# Edits to a minibinder against a DUF2023 domain-containing protein

The target is a DUF2023 domain-containing protein.

Target sequence: MQILLHHVYEYNKGLRSLVLHTMSSNERFKTEELLTRKGISYSLQYVNSNKINVFFGKEQCIKIIKSFGEKSLSNFTDEEDFILGVMLGYDRTQQCDRYIKRKGLDPKFIEKKQIS

Starting binder sequence: SADFISGDLSPEEKREIARFFREIRRVVQRKLRAYRASGDTASEARLKKFFSLLLIVFQVLIKNGQLNSGIMESSLRFLQ

Here is the predicted structure of the unmutated complex.
């Protein structure tokens, strides 16, 4: 919840059009309640029984995400993944990291996540 | 860094965005003509759908001051 609240704060400052946050599924109800109370559009998907992906942001961005259908991020087409990256505001380094993660993270590419 | 801009665009930013839209439309139209000439209706339909979604995203980004030269450049590269 603490990291989610930080992302919501940054979103409310207008810094992002779309946010993606992975969190414990135990927090699903609290997350939906918070986003609904703040009037923020969102979409949730289970990654597994213990984890959810929460997309939240501008209504049009959420409509676009929903239009891709219910599927894991690893099954997005190159076009869908590009659109997602643009909406998330990823720079060139972040897009490279996402590409490496898609290719190697099944399993896990040990992320290094680095953002530059 | 590019999403720090919110609100109004300068005249120079508007001209840059206008040049971008002209260029990206030209690239897409060239590809669509090639697909039609070869009878590849599946690729034509896929490109039309992709570009219409991308335009919606660009409009959202423009409204929020978040369309920047990096996104424009990467979009042109992706389409070529």

All structures are computed, and every effect on binding is a judgement drawn from how a structure prediction rates the interface, not a measurement.

## Trial 1: D3E

D3, in the binder's first helix, makes no lasting contact with the target. Predicted binding is unchanged, and the starting sequence remains the working design. E3 is no more engaged than D3, so lengthening this acidic side chain probably matters little to the interface.

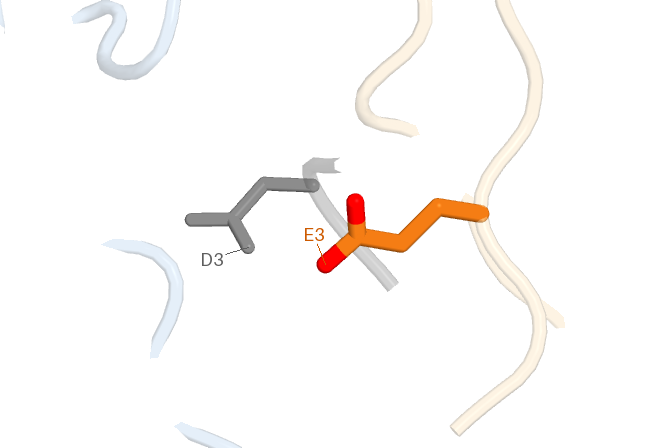
D3E, with no target residue near enough to draw; in close-ups the old side chain is gray, the new one orange and target residues blue. Only one of the repeated predictions is pictured each time, with dashes for its possible hydrogen bonds; the text counts only contacts that most of the models share.

## Trial 2: L61A

L61, in binder helix 3, lightly brushes target S17 and V86. With alanine here, predicted affinity falls, and the edit is dropped. A61 has no stable contact and the binder shifts: its L53 and L54 gain packing on target I64 and I83, respectively, while its V60 leaves target K58. Despite its light touch, leucine may supply bulk that helps seat the helix.

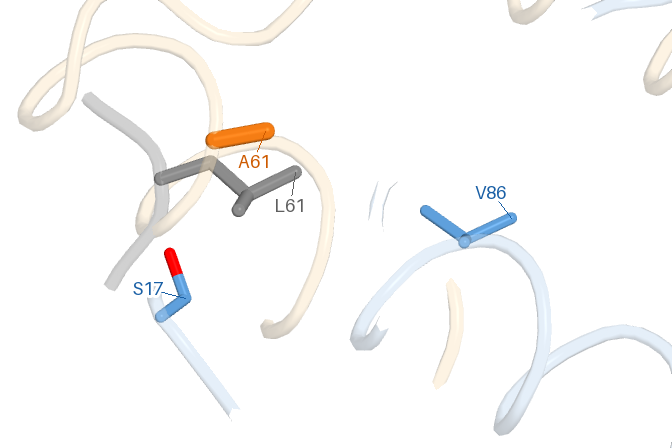
L61A beside target S17 and V86.

## Trial 3: L55S

L55 also lies in binder helix 3, but has no consistent partner on the target. Predicted binding is improved, and L55S enters the working design. S55 does not engage the target either. Nearby, binder L54 now packs against target I83, while binder I56 loosens from target I64. Removing an unused hydrophobic side chain may let the helix settle differently, but the contacts offer no clear explanation.

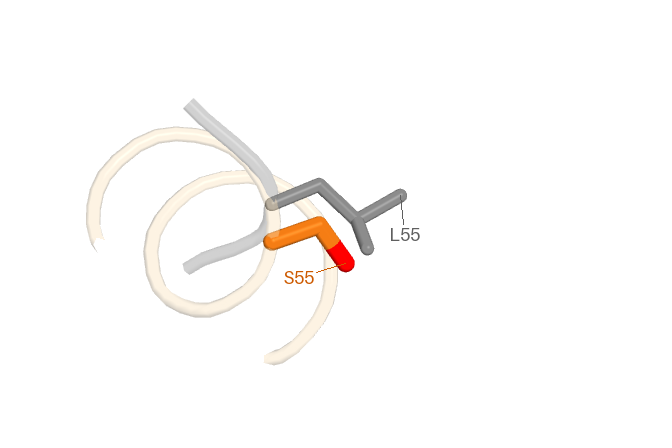
L55S, with no target residue within drawing distance.

## Trial 4: F50N + I56W + Q66L

In binder helix 3, F50 rests against target E79, F82 and I83, and I56 grazes target Q60 and I64. Q66, in the following loop, hydrogen bonds to the backbone of target G14. Predicted affinity falls sharply, and none of the edits is kept.

The binder adopts a different pose, with N50 against target T77 and E79, W56 against I64, and L66 against K58. Asparagine cannot replace an aromatic ring on a hydrophobic patch, a leucine side chain cannot hydrogen bond, and tryptophan needs more room. Any of these could contribute.

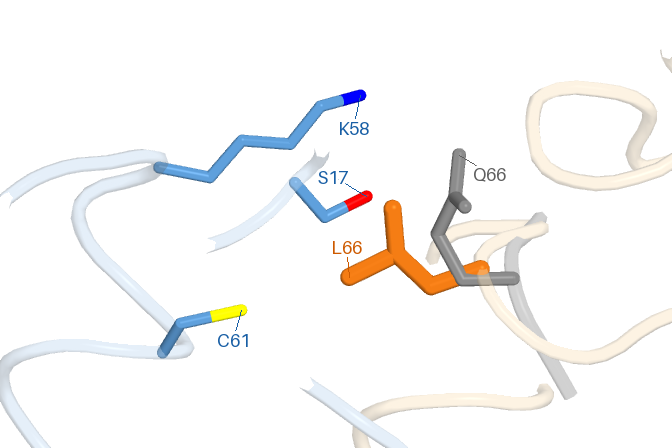
Q66L with target S17, K58 and C61, the old binder superposed on the new pose.

## Trial 5: L53Y + I56L + F78P

Binder L53, in helix 3, sits against target I64 and I83, and I56 skims target Q60 and I64. F78, in binder helix 4, covers target D78, E79 and F82. Predicted binding is greatly reduced, so the working design stands.

The variant cannot be placed reliably on the target, which leaves its contacts unknown. Proline removes the aromatic ring and tends to break helices, while tyrosine brings a larger, partly polar group to an aliphatic site. Their effects cannot be separated here.

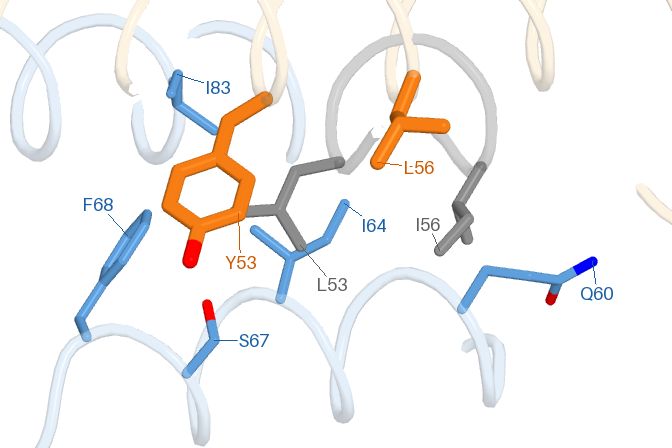
L53Y and I56L with target Q60, I64, S67, F68 and I83.

## Trial 6: I71L

I71, in binder helix 4, makes marginal contact with target V86. Predicted affinity falls with this swap, and isoleucine is retained. L71 packs against target Y90 instead, and binder N64 loses both its hydrogen bond to target S17 and its packing on K58. Since the two side chains are isomers, the cost probably comes from shape, with the altered branching disturbing contacts at the end of helix 3.

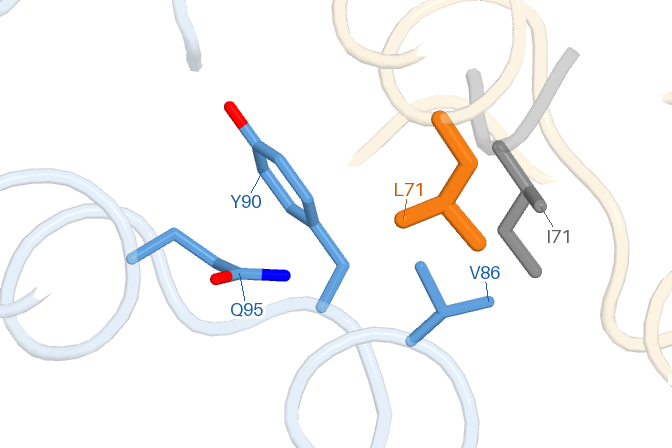
I71L near target V86, Y90 and Q95.

## Trial 7: R46S + L61A + G70A

R46, in binder helix 3, lies against target E79 and forms a salt bridge with it. Binder L61 brushes target S17 and V86, and G70 in helix 4 just reaches target R92. The result is a large fall in predicted affinity, and the set is discarded.

S46 and A61 hold no stable contacts, while A70 still grazes R92. The binder shifts, bringing its I56 onto target Q60. L61A is already unfavorable alone, and losing the salt bridge plausibly adds to the cost, although G70A cannot be excluded.

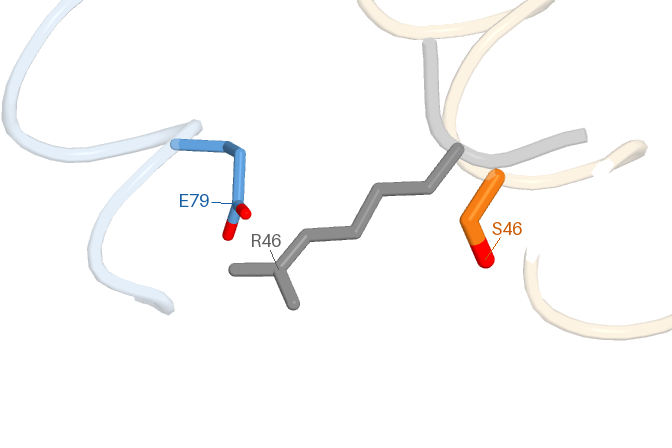
R46S opposite target E79.

## Trial 8: I62V

I62, in binder helix 3, has no persistent contact with the target. Predicted binding stays about level, and the edit is not carried forward. V62 likewise finds no partner, suggesting that the interface does not use the carbon that is removed.

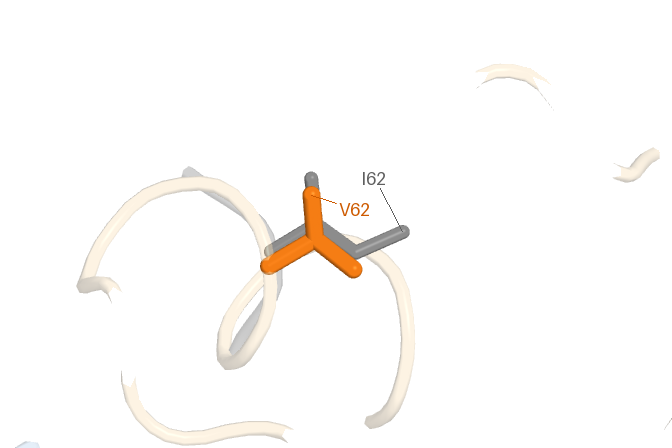
I62V, with no target residue close enough to show.

## Trial 9: A18E + V57A + F58L

Binder V57, in helix 3, packs against target V86 and M87. Neither its neighbor F58 nor A18 in helix 2 touches the target consistently. Predicted affinity rises, and all three edits join L55S in the working design.

A57 keeps the contact with M87, L58 lightly meets V86, and E18 remains unengaged. The pose adjusts so that binder I56 packs on target Q60 and I64, and binder L61 on V86. In exchange, binder L54 and N64 lose their packing on target I83 and K58, respectively, and a salt bridge from binder E73 to target R92 disappears. Smaller side chains at 57 and 58 may let helix 3 sit more snugly, but no single edit can be credited.

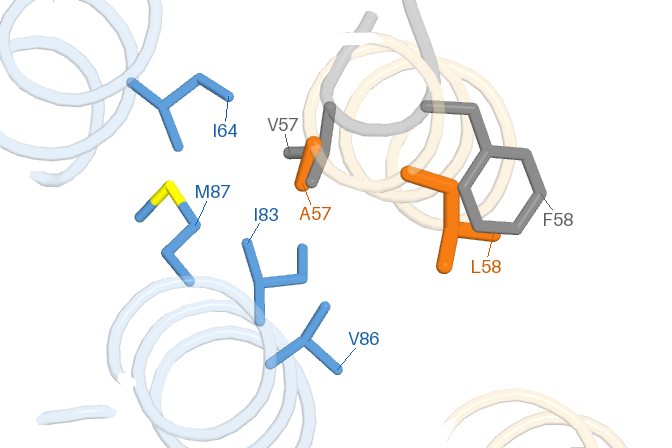
V57A and F58L with target I64, I83, V86 and M87.

## Trial 10: R46N + F50R + L54F

Along one face of binder helix 3, R46 pairs with target E79, F50 packs against target E79, F82 and I83, and L54 skims target F82, I83 and V86. Predicted binding is severely reduced, and the edits are rejected.

No dependable pose emerges, so any explanation rests on the earlier structure. The set removes the salt-bridging arginine, puts a charge over hydrophobic residues and adds a ring where space may be limited.

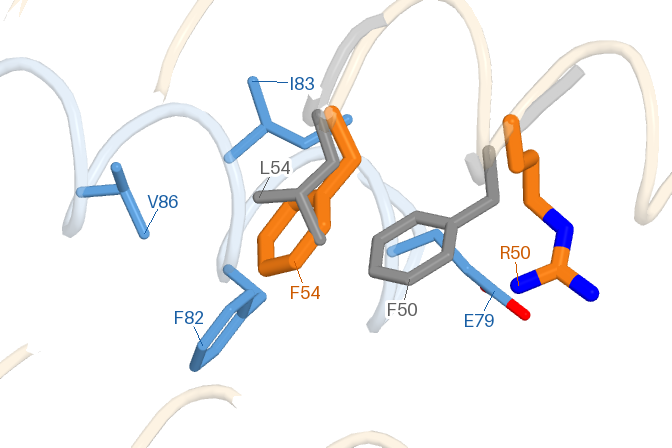
F50R and L54F, superposed on the earlier design's pose, with target E79, F82, I83 and V86.

## Trial 11: A2L + K63E + S74R

Binder A2 in helix 1 and K63 in helix 3 lack stable target contacts, whereas S74 in helix 4 lies against target F82. Predicted affinity is essentially unchanged, and the working design is left as it is. The pose shifts, but L2 and E63 stay unengaged and R74 still meets F82. The aliphatic stem of arginine can probably stand in for serine beside the ring.

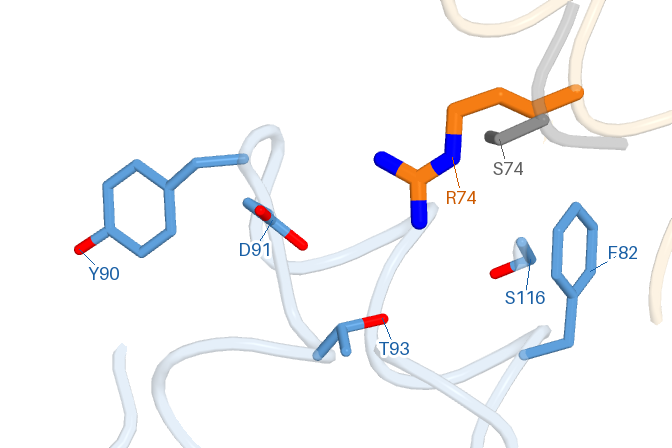
S74R with target F82, Y90, D91, T93 and S116.

## Trial 12: L54Q

Binder L54 makes only glancing contact with target F82, I83 and V86. Predicted affinity falls steeply, so leucine stays. In a shifted pose, Q54 still skims F82 and I83 but no longer reaches V86. So small a change in contacts hardly accounts for the size of the loss. A likely cause is the polar amide, which would give up water near this hydrophobic patch without gaining hydrogen bonds.

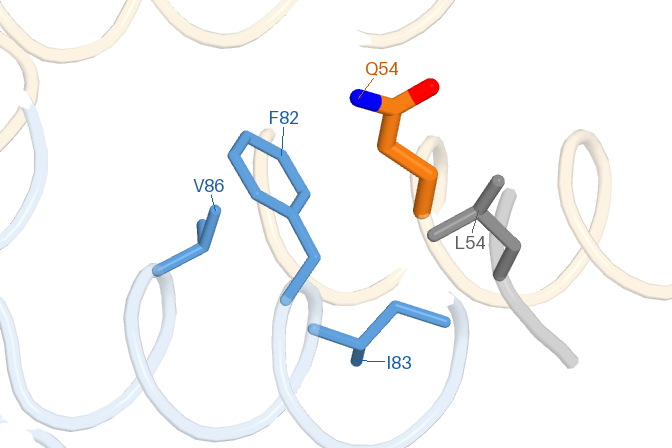
L54Q facing target F82, I83 and V86.

## Trial 13: K63E

Binder K63, which has no regular target partner, is now edited alone. Reversing its charge leaves predicted binding unchanged, and the edit is not adopted. E63 makes no stable contact. Elsewhere, binder L54 packs against target V86 and binder E73 regains its salt bridge to target R92, which shows that added contacts need not raise predicted affinity.

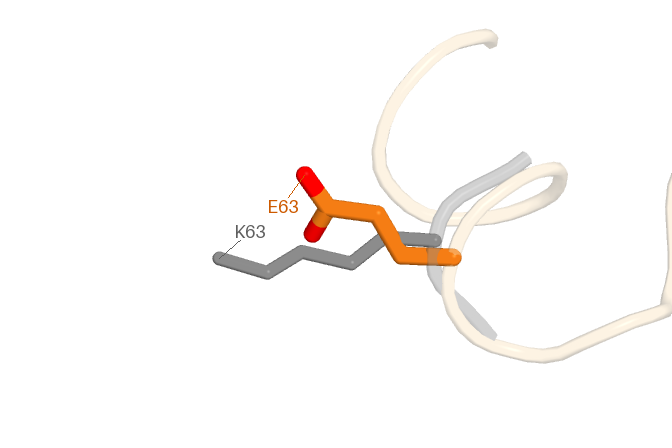
K63E, with no target residue near enough to appear.

## Trial 14: S74R

Binder S74, which rests on target F82, is also edited alone. There is no appreciable change in predicted affinity, and the working design keeps serine. R74 preserves the F82 contact and adds a salt bridge to target D91. The cost of desolvating the charges and ordering a long side chain may offset that attraction.

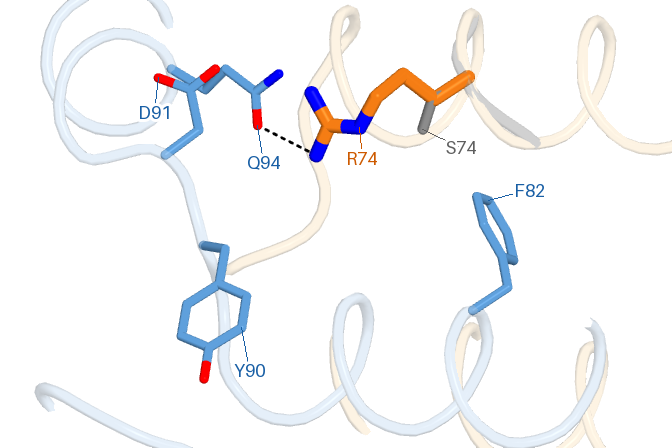
S74R with target F82, Y90, D91 and Q94, the old binder overlaid on the new pose.

## Trial 15: E73Y

In the working design, E73 of binder helix 4 has no lasting target contact. Predicted binding holds steady, and the edit is set aside. Y73 does not settle on the target either. This agrees with trials 9 and 13 in suggesting that the occasional salt bridge to target R92 is dispensable.

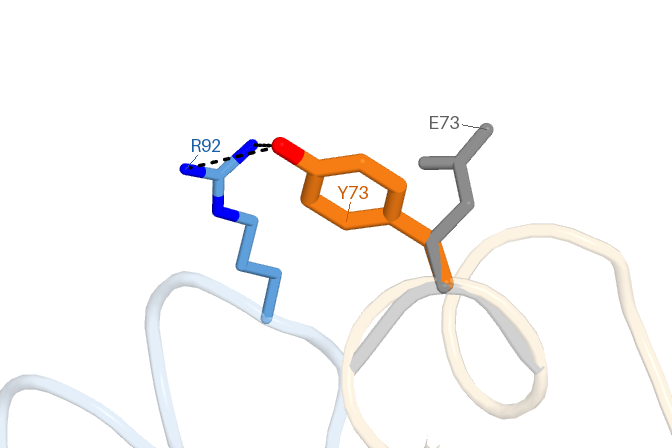
E73Y near target R92, the old binder overlaid on the new pose.

## Trial 16: R46M + L58A + S74H

Binder R46 forms the salt bridge to target E79, L58 brushes target V86, and S74 contacts target F82. Together the edits strongly reduce predicted binding, and none is retained.

M46 packs against E79 but cannot pair with its charge, A58 loses contact, and H74 only grazes F82. As the binder shifts, its L53 gains target F68 and its N64 gains K58, while its I56 leaves Q60. The lost salt bridge is a plausible cause, as in trials 7 and 10, but R46 is never edited alone.

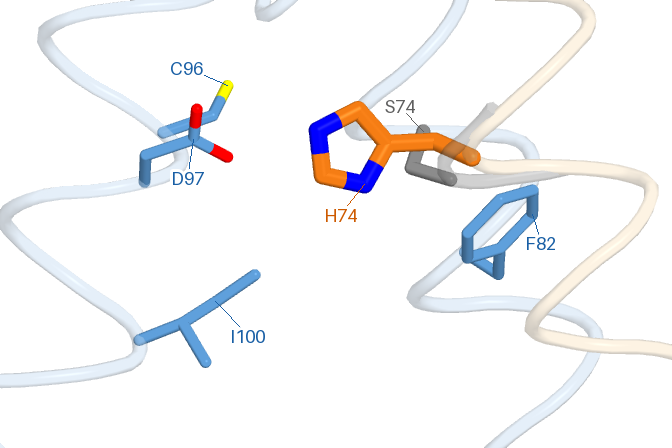
S74H with target F82, C96, D97 and I100, the old binder superposed on the new pose.

## Trial 17: S74A

This edit removes the hydroxyl from binder S74, next to target F82. Predicted affinity is about the same, and the working design does not change. A74 still packs against the ring. Serine, alanine and arginine all fare alike, so this contact seems not to depend on the hydroxyl or on a particular length.

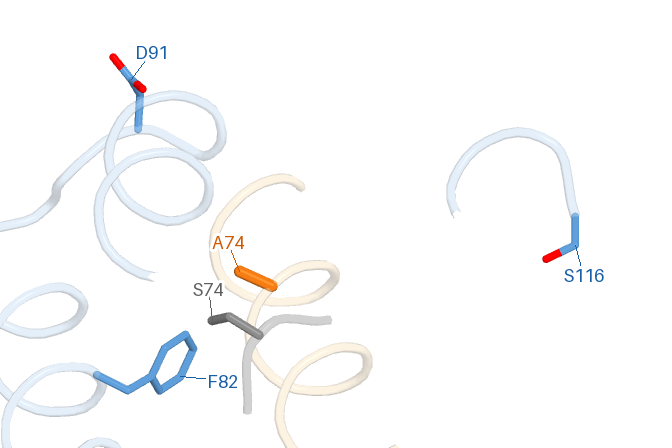
S74A with target F82, D91 and S116.

## Trial 18: S75L + R77H + F78L

In binder helix 4, S75 contacts target F82, R77 has no stable partner, and F78 spans target D78, E79 and F82. Predicted affinity falls by a wide margin, and the set is dropped.

L75 and L78 both meet F82, but L78 does not retain D78 or E79, and H77 is unengaged. The pose moves, costing binder I71 its packing on target V86 and binder S74 its packing on F82. Loss of the ring at 78, extra bulk at 75, or both may displace the helix.

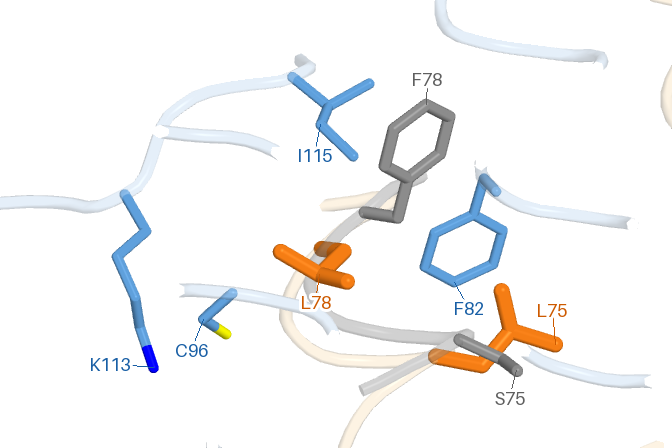
F78L and S75L with target F82, C96, K113 and I115, the old binder overlaid on the new pose.

## Trial 19: S69A

S69, at the start of binder helix 4, has no consistent target contact. Predicted binding is unchanged, and the edit is not taken up. A69 also remains free of the target, so the hydroxyl appears unnecessary for the interface.

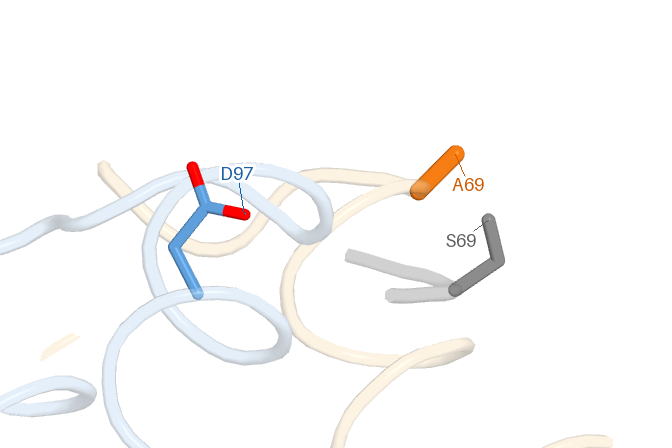
S69A near target D97.

## The design with A18E + L55S + V57A + F58L

The best design overall is the working design from trial 9. Its predicted binding is improved over the start, and its interface is modelled with confidence.

Final binder sequence: SADFISGDLSPEEKREIERFFREIRRVVQRKLRAYRASGDTASEARLKKFFSLLSIALQVLIKNGQLNSGIMESSLRFLQ

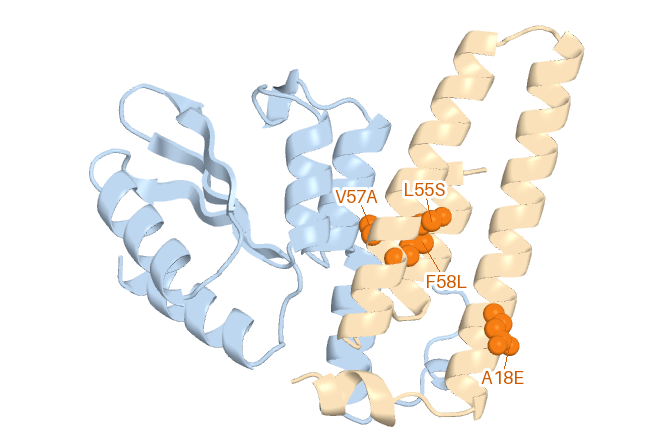
The final complex, with the target pale blue, the binder pale orange and the side chains of A18E, L55S, V57A and F58L as orange spheres.

## What the target wants from a binder

The predictions favor nonpolar side chains over the target's hydrophobic surface of I64, F82, I83, V86 and M87. Binder helix 3 supplies F50, L53, I56, A57 and L61, with V60 extending to target K58, Q60 and C61. Helix 4 adds I71 on target V86 and surrounds F82 with S74, S75 and F78. Single edits favor leucine over glutamine at 54, leucine over alanine at 61 and isoleucine over leucine at 71, even though each original contact looks slight. Serine is preferred to leucine at 55, whereas A57 and L58 are supported only as a group with E18.

Polar contacts flank this core in the model. Binder R46 pairs with target E79 at one end. At the other, binder N64 and Q66 hydrogen bond to target S17, and Q66 also bonds to the backbone of G14, L15 and S17.

The predictions disfavor every set that replaces binder R46, F50, Q66 or F78, so keeping the positive charge, both aromatic rings and the loop amide is the cautious choice, although none is tested alone. They show no gain from the single edits at binder positions 3, 62, 63, 69, 73 and 74, even where a peripheral salt bridge forms.